User: The target is a 2,4-dihydroxyhept-2-ene-1,7-dioic acid aldolase from Rhizobium sp. Root1204, possibly just one domain: MREATTRFATENGQKYLTQLCKHFAHKIDVTQSGDQGELRFSCGTGYLKAKSDGLHIRVLSPDDTNLNDTKSVIEDHLLRFAFRENAGPLVWYPVGSATVNFLEDKDDQD

The starting minibinder is: PSPEEALRAFQEEMKRLHKTLSVAEFLRVAAERDAEMKRRAKEHYAPPVAQRFENALDELVDSLPQ

Predicted starting complex, target first:
Amino acid sequence: MREATTRFATENGQKYLTQLCKHFAHKIDVTQSGDQGELRFSCGTGYLKAKSDGLHIRVLSPDDTNLNDTKSVIEDHLLRFAFRENAGPLVWYPVGSATVNFLEDKDDQD
Amino acid sequence: PSPEEALRAFQEEMKRLHKTLSVAEFLRVAAERDAEMKRRAKEHYAPPVAQRFENALDELVDSLPQ
């Protein structure tokens, strides 16, 4: 499994969490509980949490291709809903990146 | 104009622009029109009315293709 995280800095994290969950609710399996949400795409799962400093997003997918698709679908929709904020692209931090940079990179090939 | 009439006119204009502009152009214009409507609503309407304009635009953006 491949994993990445990001944070969209905003005062409106709860609003965007709700918008994302509502948008996808008729398309995929979605769970929202207060300040947390889960979006289960065919390419991967997004775990969202609204905090005071923004919307925190963790993505989990079977491989890098699916991980990139899951990142893209979430990011594209979030930035659309956040059109008022003039935000640039999200910066994603792969969790395996730190492990891969040490030794596991050779064994954890796509 | 009444808040209802102003909201309807805003919605109709944004729907028209949605049909004629690319997604990127529409979102840029939407941000500009949202800011204009917030300024006018602050001067002319109560805060719940400003929220109705914001909600209407959010709904239209949600309906954009993929």

Where do they meet?

Model: On a mostly helical target patch. Binder Leu27, Ala30 and Ala31 in helix 2, with Leu57 and Val61 in helix 3, surround target Phe83. Binder Asp34, Glu54 and Asp58 engage target Arg84 or Lys15, while binder Asp62 hydrogen-bonds to target His23. All structures and binding effects here are computed, not measured.

User: What does Ala30→Gln do to the binder?

Model: It is predicted to bind far more weakly. Ala30 rests against target Phe83, whereas the glutamine design has no reliable placement. A longer side chain may not fit there.

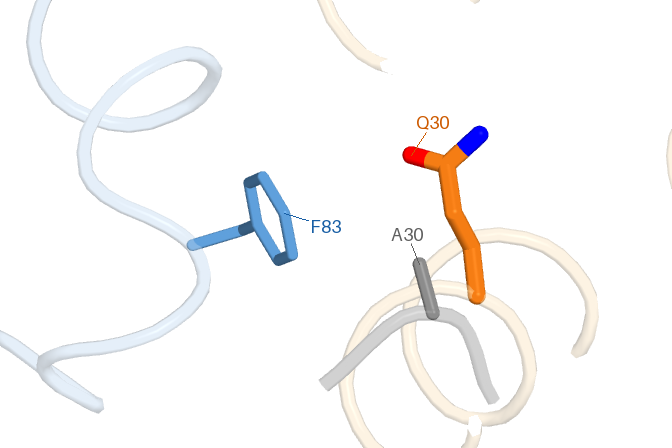
Ala30→Gln overlaid on the parent pose near target Phe83, with the old side chain gray, the new orange and target residues blue. The close-ups each come from a single predicted structure, whose polar contacts are dashed; the text follows the consensus of the predictions, so the two can differ.

User: And Asp34→Ser?

Model: The calculation strongly disfavors it. Asp34 forms a salt bridge with target Arg84; with serine, no dependable pose emerges. Losing the negative charge is a plausible cause.

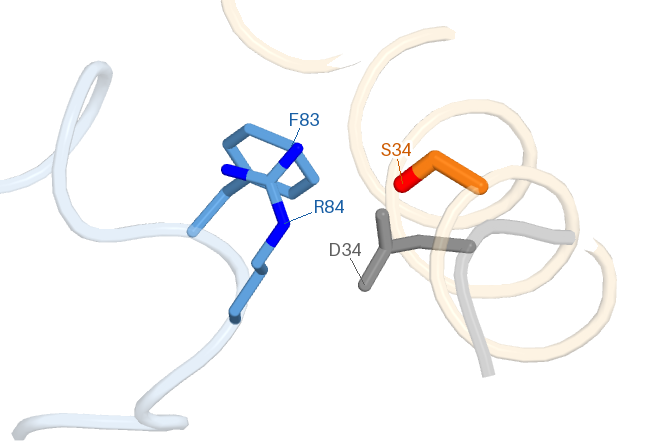
Asp34→Ser overlaid on the parent pose near target Phe83 and Arg84.

User: What about Asp34→Asn/Gln66→Arg?

Model: This ranks far worse, with the binder's position unresolved. Asparagine cannot preserve the salt bridge, and arginine adds positive charge where Gln66 grazes target Arg80. Either could be responsible.

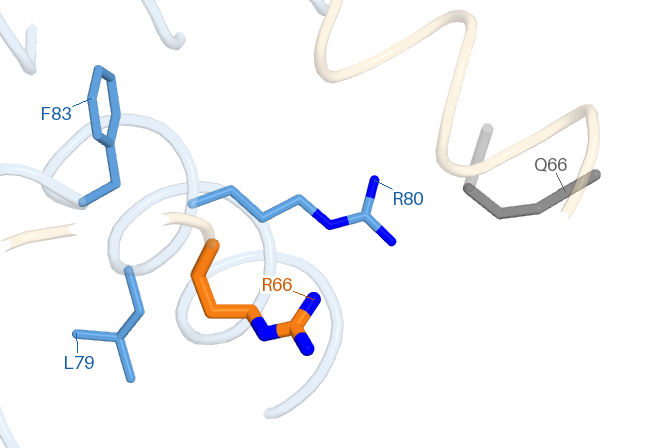
Gln66→Arg overlaid on the parent pose near target Leu79, Arg80 and Phe83.

User: How does Leu57→Ile fare?

Model: The modelled interface improves, and this becomes the parent sequence. Both residues lie against target Phe83, so isoleucine's earlier branching may simply suit the ring better.

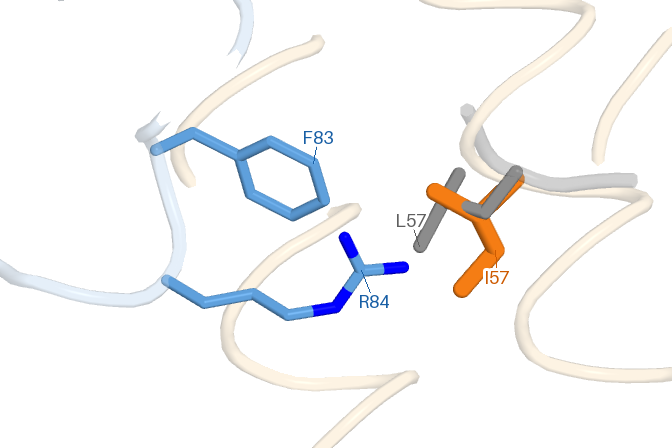
Leu57→Ile beside target Phe83 and Arg84.

User: And Phe10→Leu/Lys19→Ser?

Model: The pair comes out ahead in the prediction and joins the parent sequence. Neither helix 1 position holds a steady target contact before or after, and binder Pro65 loses its backbone hydrogen bond to target Arg80. The contacts don't explain the gain.

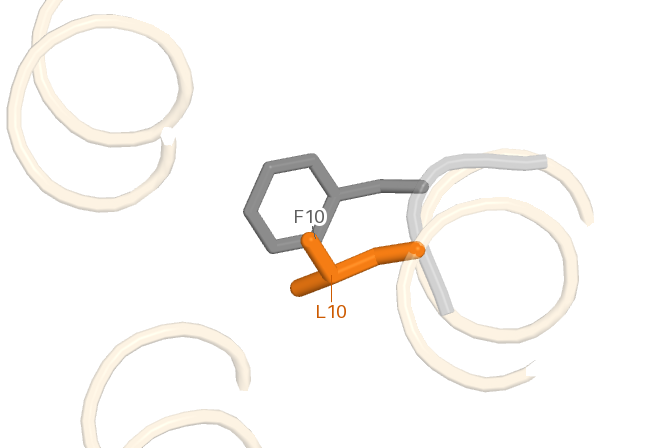
Phe10→Leu, with no target residue close enough to draw.

User: What happens with Arg40→Val/Leu64→Phe?

Model: The design ranks far worse and has no trustworthy pose. Binder Arg40 lies off the interface, while Leu64 leans on target Arg80. A ring there might crowd the site, though the mutations aren't separated.

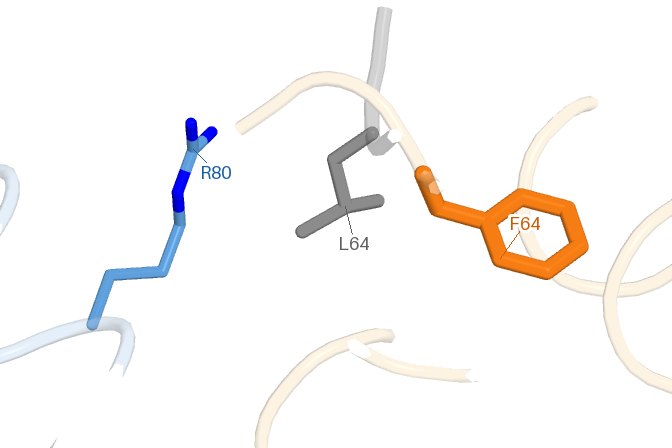
Leu64→Phe overlaid on the parent pose near target Arg80.

User: And Arg40→Val/Arg52→Glu?

Model: Binding is predicted to be weaker. Neither position consistently touches the target in either design, leaving the cause unclear.

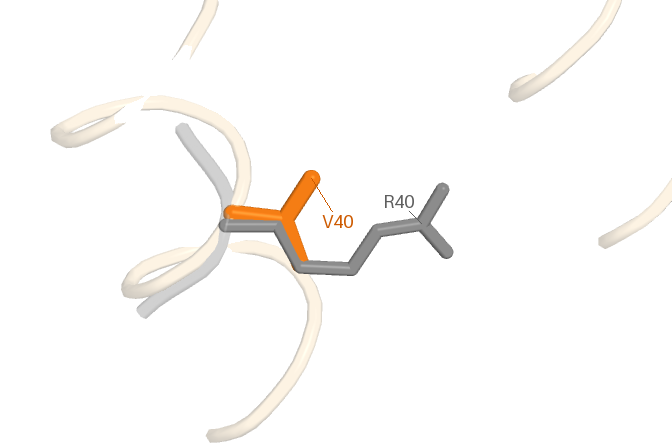
Arg40→Val, with no target residue close enough to draw.

User: What does Ile57→Leu do?

Model: The modelled interface deteriorates sharply. Isoleucine nestles against target Phe83, whereas the restored leucine only skims Phe83 and Arg84. Since the two are isomers, shape probably makes the difference.

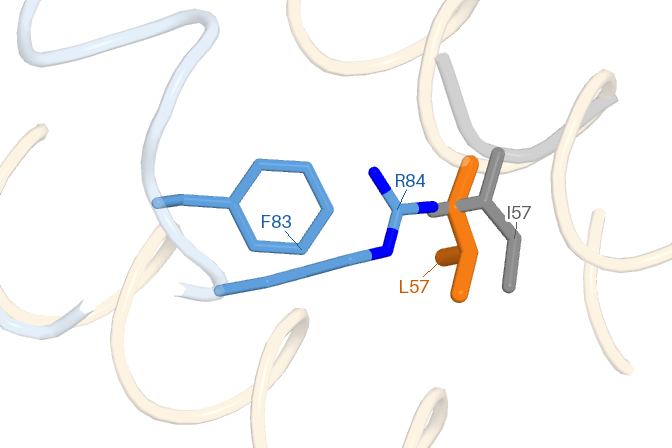
Ile57→Leu beside target Phe83 and Arg84.

User: How about Asp34→Glu/Ile57→Met?

Model: It comes out far behind in the prediction. Glutamate keeps the bridge to target Arg84, and methionine still meets Phe83. Binder Val61 gains a backbone hydrogen bond to target Arg80, but binder Glu54 loses its bridge to target Lys15. The longer side chains may shift the binder.

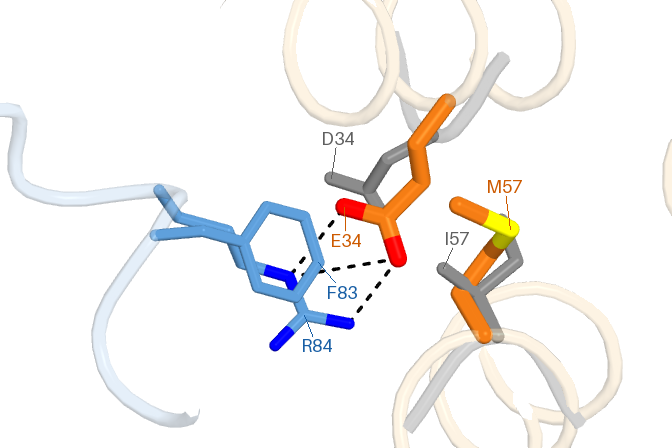
Asp34→Glu/Ile57→Met beside target Phe83 and Arg84.

User: And Ile57→Leu/Leu64→Phe?

Model: It is heavily disfavored by the calculation. The parent's contacts with target Phe83 and Arg80 give way to an uncertain pose. Leu57 is already costly alone, so Phe64's share is unknown.

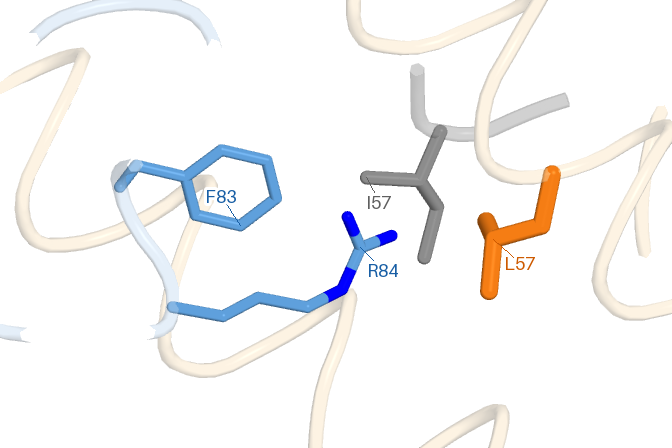
Ile57→Leu overlaid on the parent pose near target Phe83 and Arg84.

User: What about Leu17→Ala/Arg40→Val?

Model: This is predicted to bind more tightly and becomes the parent sequence. Neither position steadily contacts the target, before or after, so the effect seems indirect. Binder Val61 replaces Asp62 in packing against target Phe81. Binder Pro65 regains its hydrogen bond to target Arg80, while Leu64 stops packing there. Neither mutation can be credited alone.

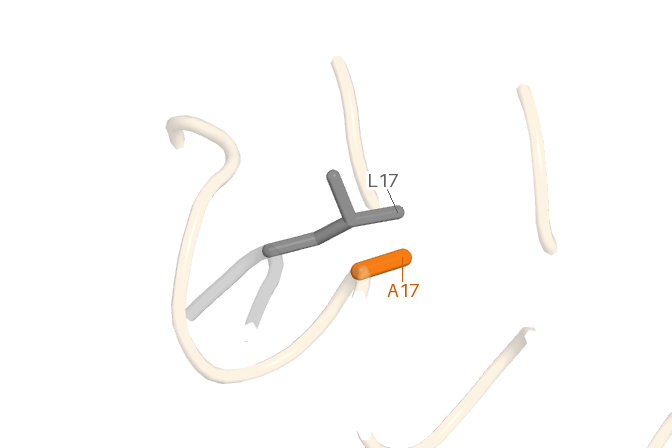
Leu17→Ala, with no target residue close enough to draw.

User: How does Ala30→Leu/Gln66→Asn do?

Model: It ranks much worse. Leu30 still meets target Phe83 and binder Asp34 now does too, but binder Leu27 and Ala31 lose the ring, and the Glu54 bridge to target Lys15 breaks. Position 66 stays marginal, no longer brushing target His23. Leucine's bulk may displace its neighbors, though it isn't tested alone.

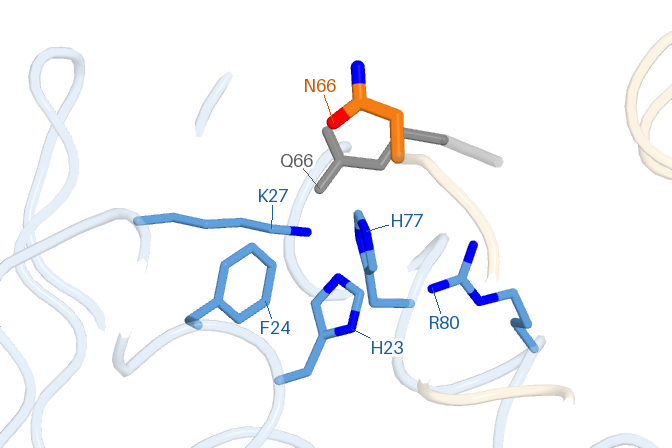
Gln66→Asn near target His23, Phe24, Lys27, His77 and Arg80.

User: And Ala24→Glu?

Model: The prediction puts it behind. Neither residue at this helix 2 position keeps contact with the target, and binder Leu64 returns to target Arg80, which doesn't account for the decline.

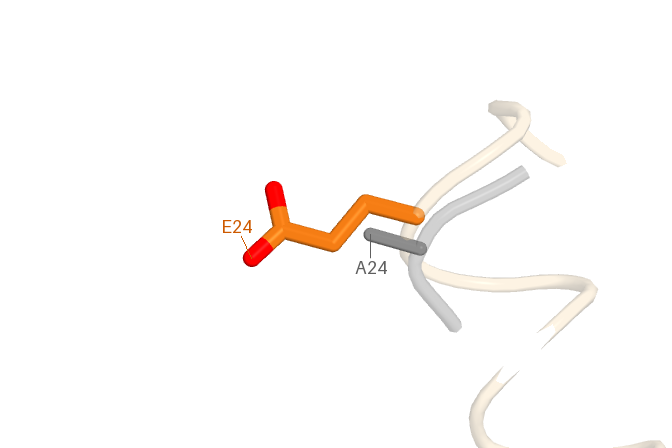
Ala24→Glu, with no target residue close enough to draw.

User: What of Ala30→Tyr/Val61→Met?

Model: Much weaker binding is predicted, with no settled pose. Binder Ala30 touches target Phe83, and Val61 fits among target Arg80, Phe81 and Phe83. Enlarging both probably overfills that space.

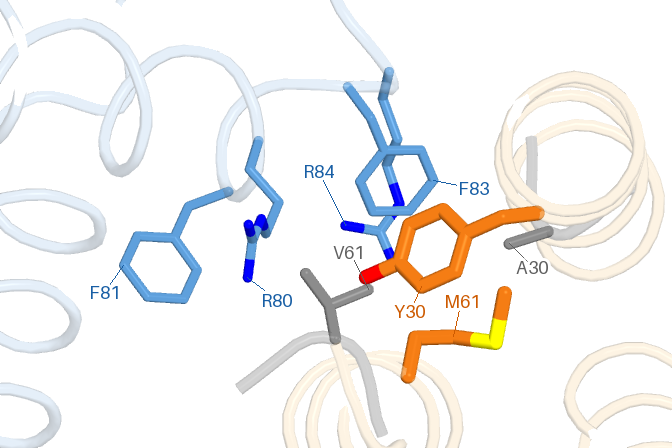
Ala30→Tyr/Val61→Met overlaid on the parent pose near target Arg80, Phe81, Phe83 and Arg84.

User: And Ala31→Met/Asp62→Ser?

Model: The modelled interface deteriorates greatly. Met31 keeps contact with target Phe83, but binder Leu27 and Ala30 lose it, and Glu54 parts from target Lys15. Ser62 lies against target Gln19 and Phe81, retaining only the backbone hydrogen bond to His23. Either mutation could contribute.

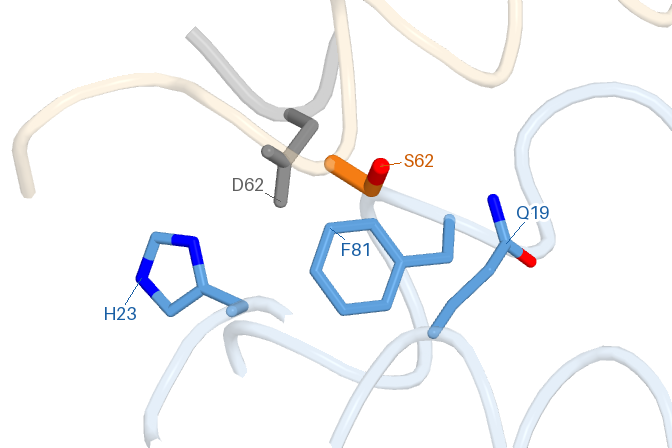
Asp62→Ser near target Gln19, His23 and Phe81.

User: What about Ala31→Tyr/Asp34→Glu?

Model: It ranks about the same, so the parent sequence stays. Tyr31 keeps target Phe83, reaches Arg84 and hydrogen-bonds to Asn86, while Glu34 preserves the Arg84 bridge. Binder Lys38 no longer sits near that like charge, and Leu64 meets target Arg80, but Glu54 loses target Lys15. Gains and losses may cancel.

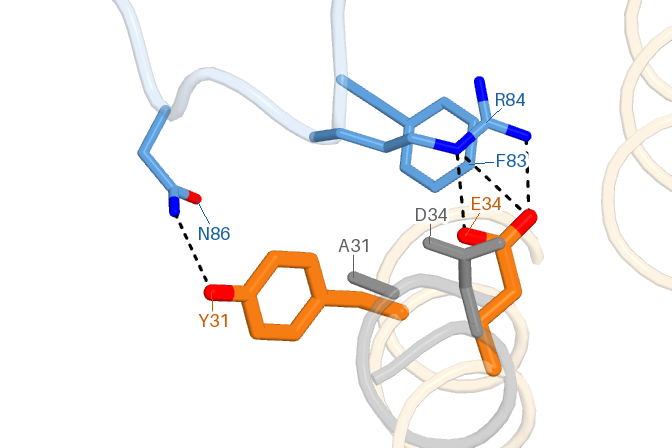
Ala31→Tyr/Asp34→Glu beside target Phe83, Arg84 and Asn86.

User: Which design is best overall?

Model: The one carrying Phe10→Leu/Leu17→Ala/Lys19→Ser/Arg40→Val/Leu57→Ile, which ranks far better than the start and has a confidently predicted interface: PSPEEALRALQEEMKRAHSTLSVAEFLRVAAERDAEMKRVAKEHYAPPVAQRFENAIDELVDSLPQ

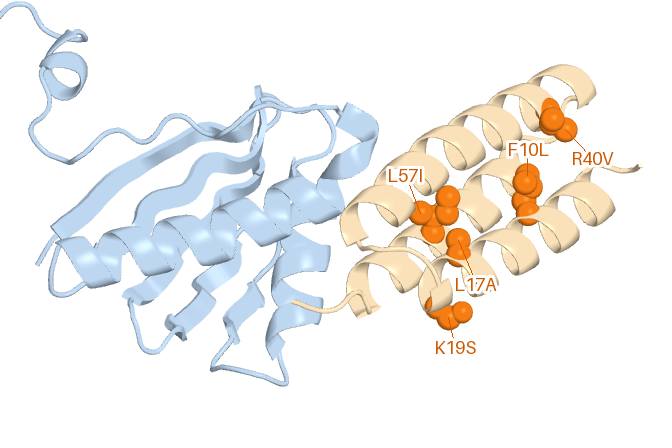
The final complex, with the target pale blue, the binder pale orange and side chains differing from the start as orange spheres.

User: So what does this target want from a binder?

Model: The predictions favor a snug hydrophobic cradle for target Phe83, made from binder Leu27, Ala30, Ala31, Ile57 and Val61. Isoleucine beats leucine at 57, and every design enlarging Ala30 falls far behind. Position 31 can accept tyrosine, at least alongside Glu34.

Around that cradle, they favor acidic binder residues facing the target's positive charges: Asp34 at Arg84, Glu54 at Lys15, Asp58 at both, and Glu59 at Lys22. Binder Asp62 and Pro65 add hydrogen bonds to target His23 and Arg80, respectively. Mutations away from the interface also matter, for reasons the contacts leave open.

The calculations argue against bulk at binder position 30 and an uncharged residue at 34. Phe64, Met57, Met61 and Ser62 also deserve caution, though each appears only in paired mutations.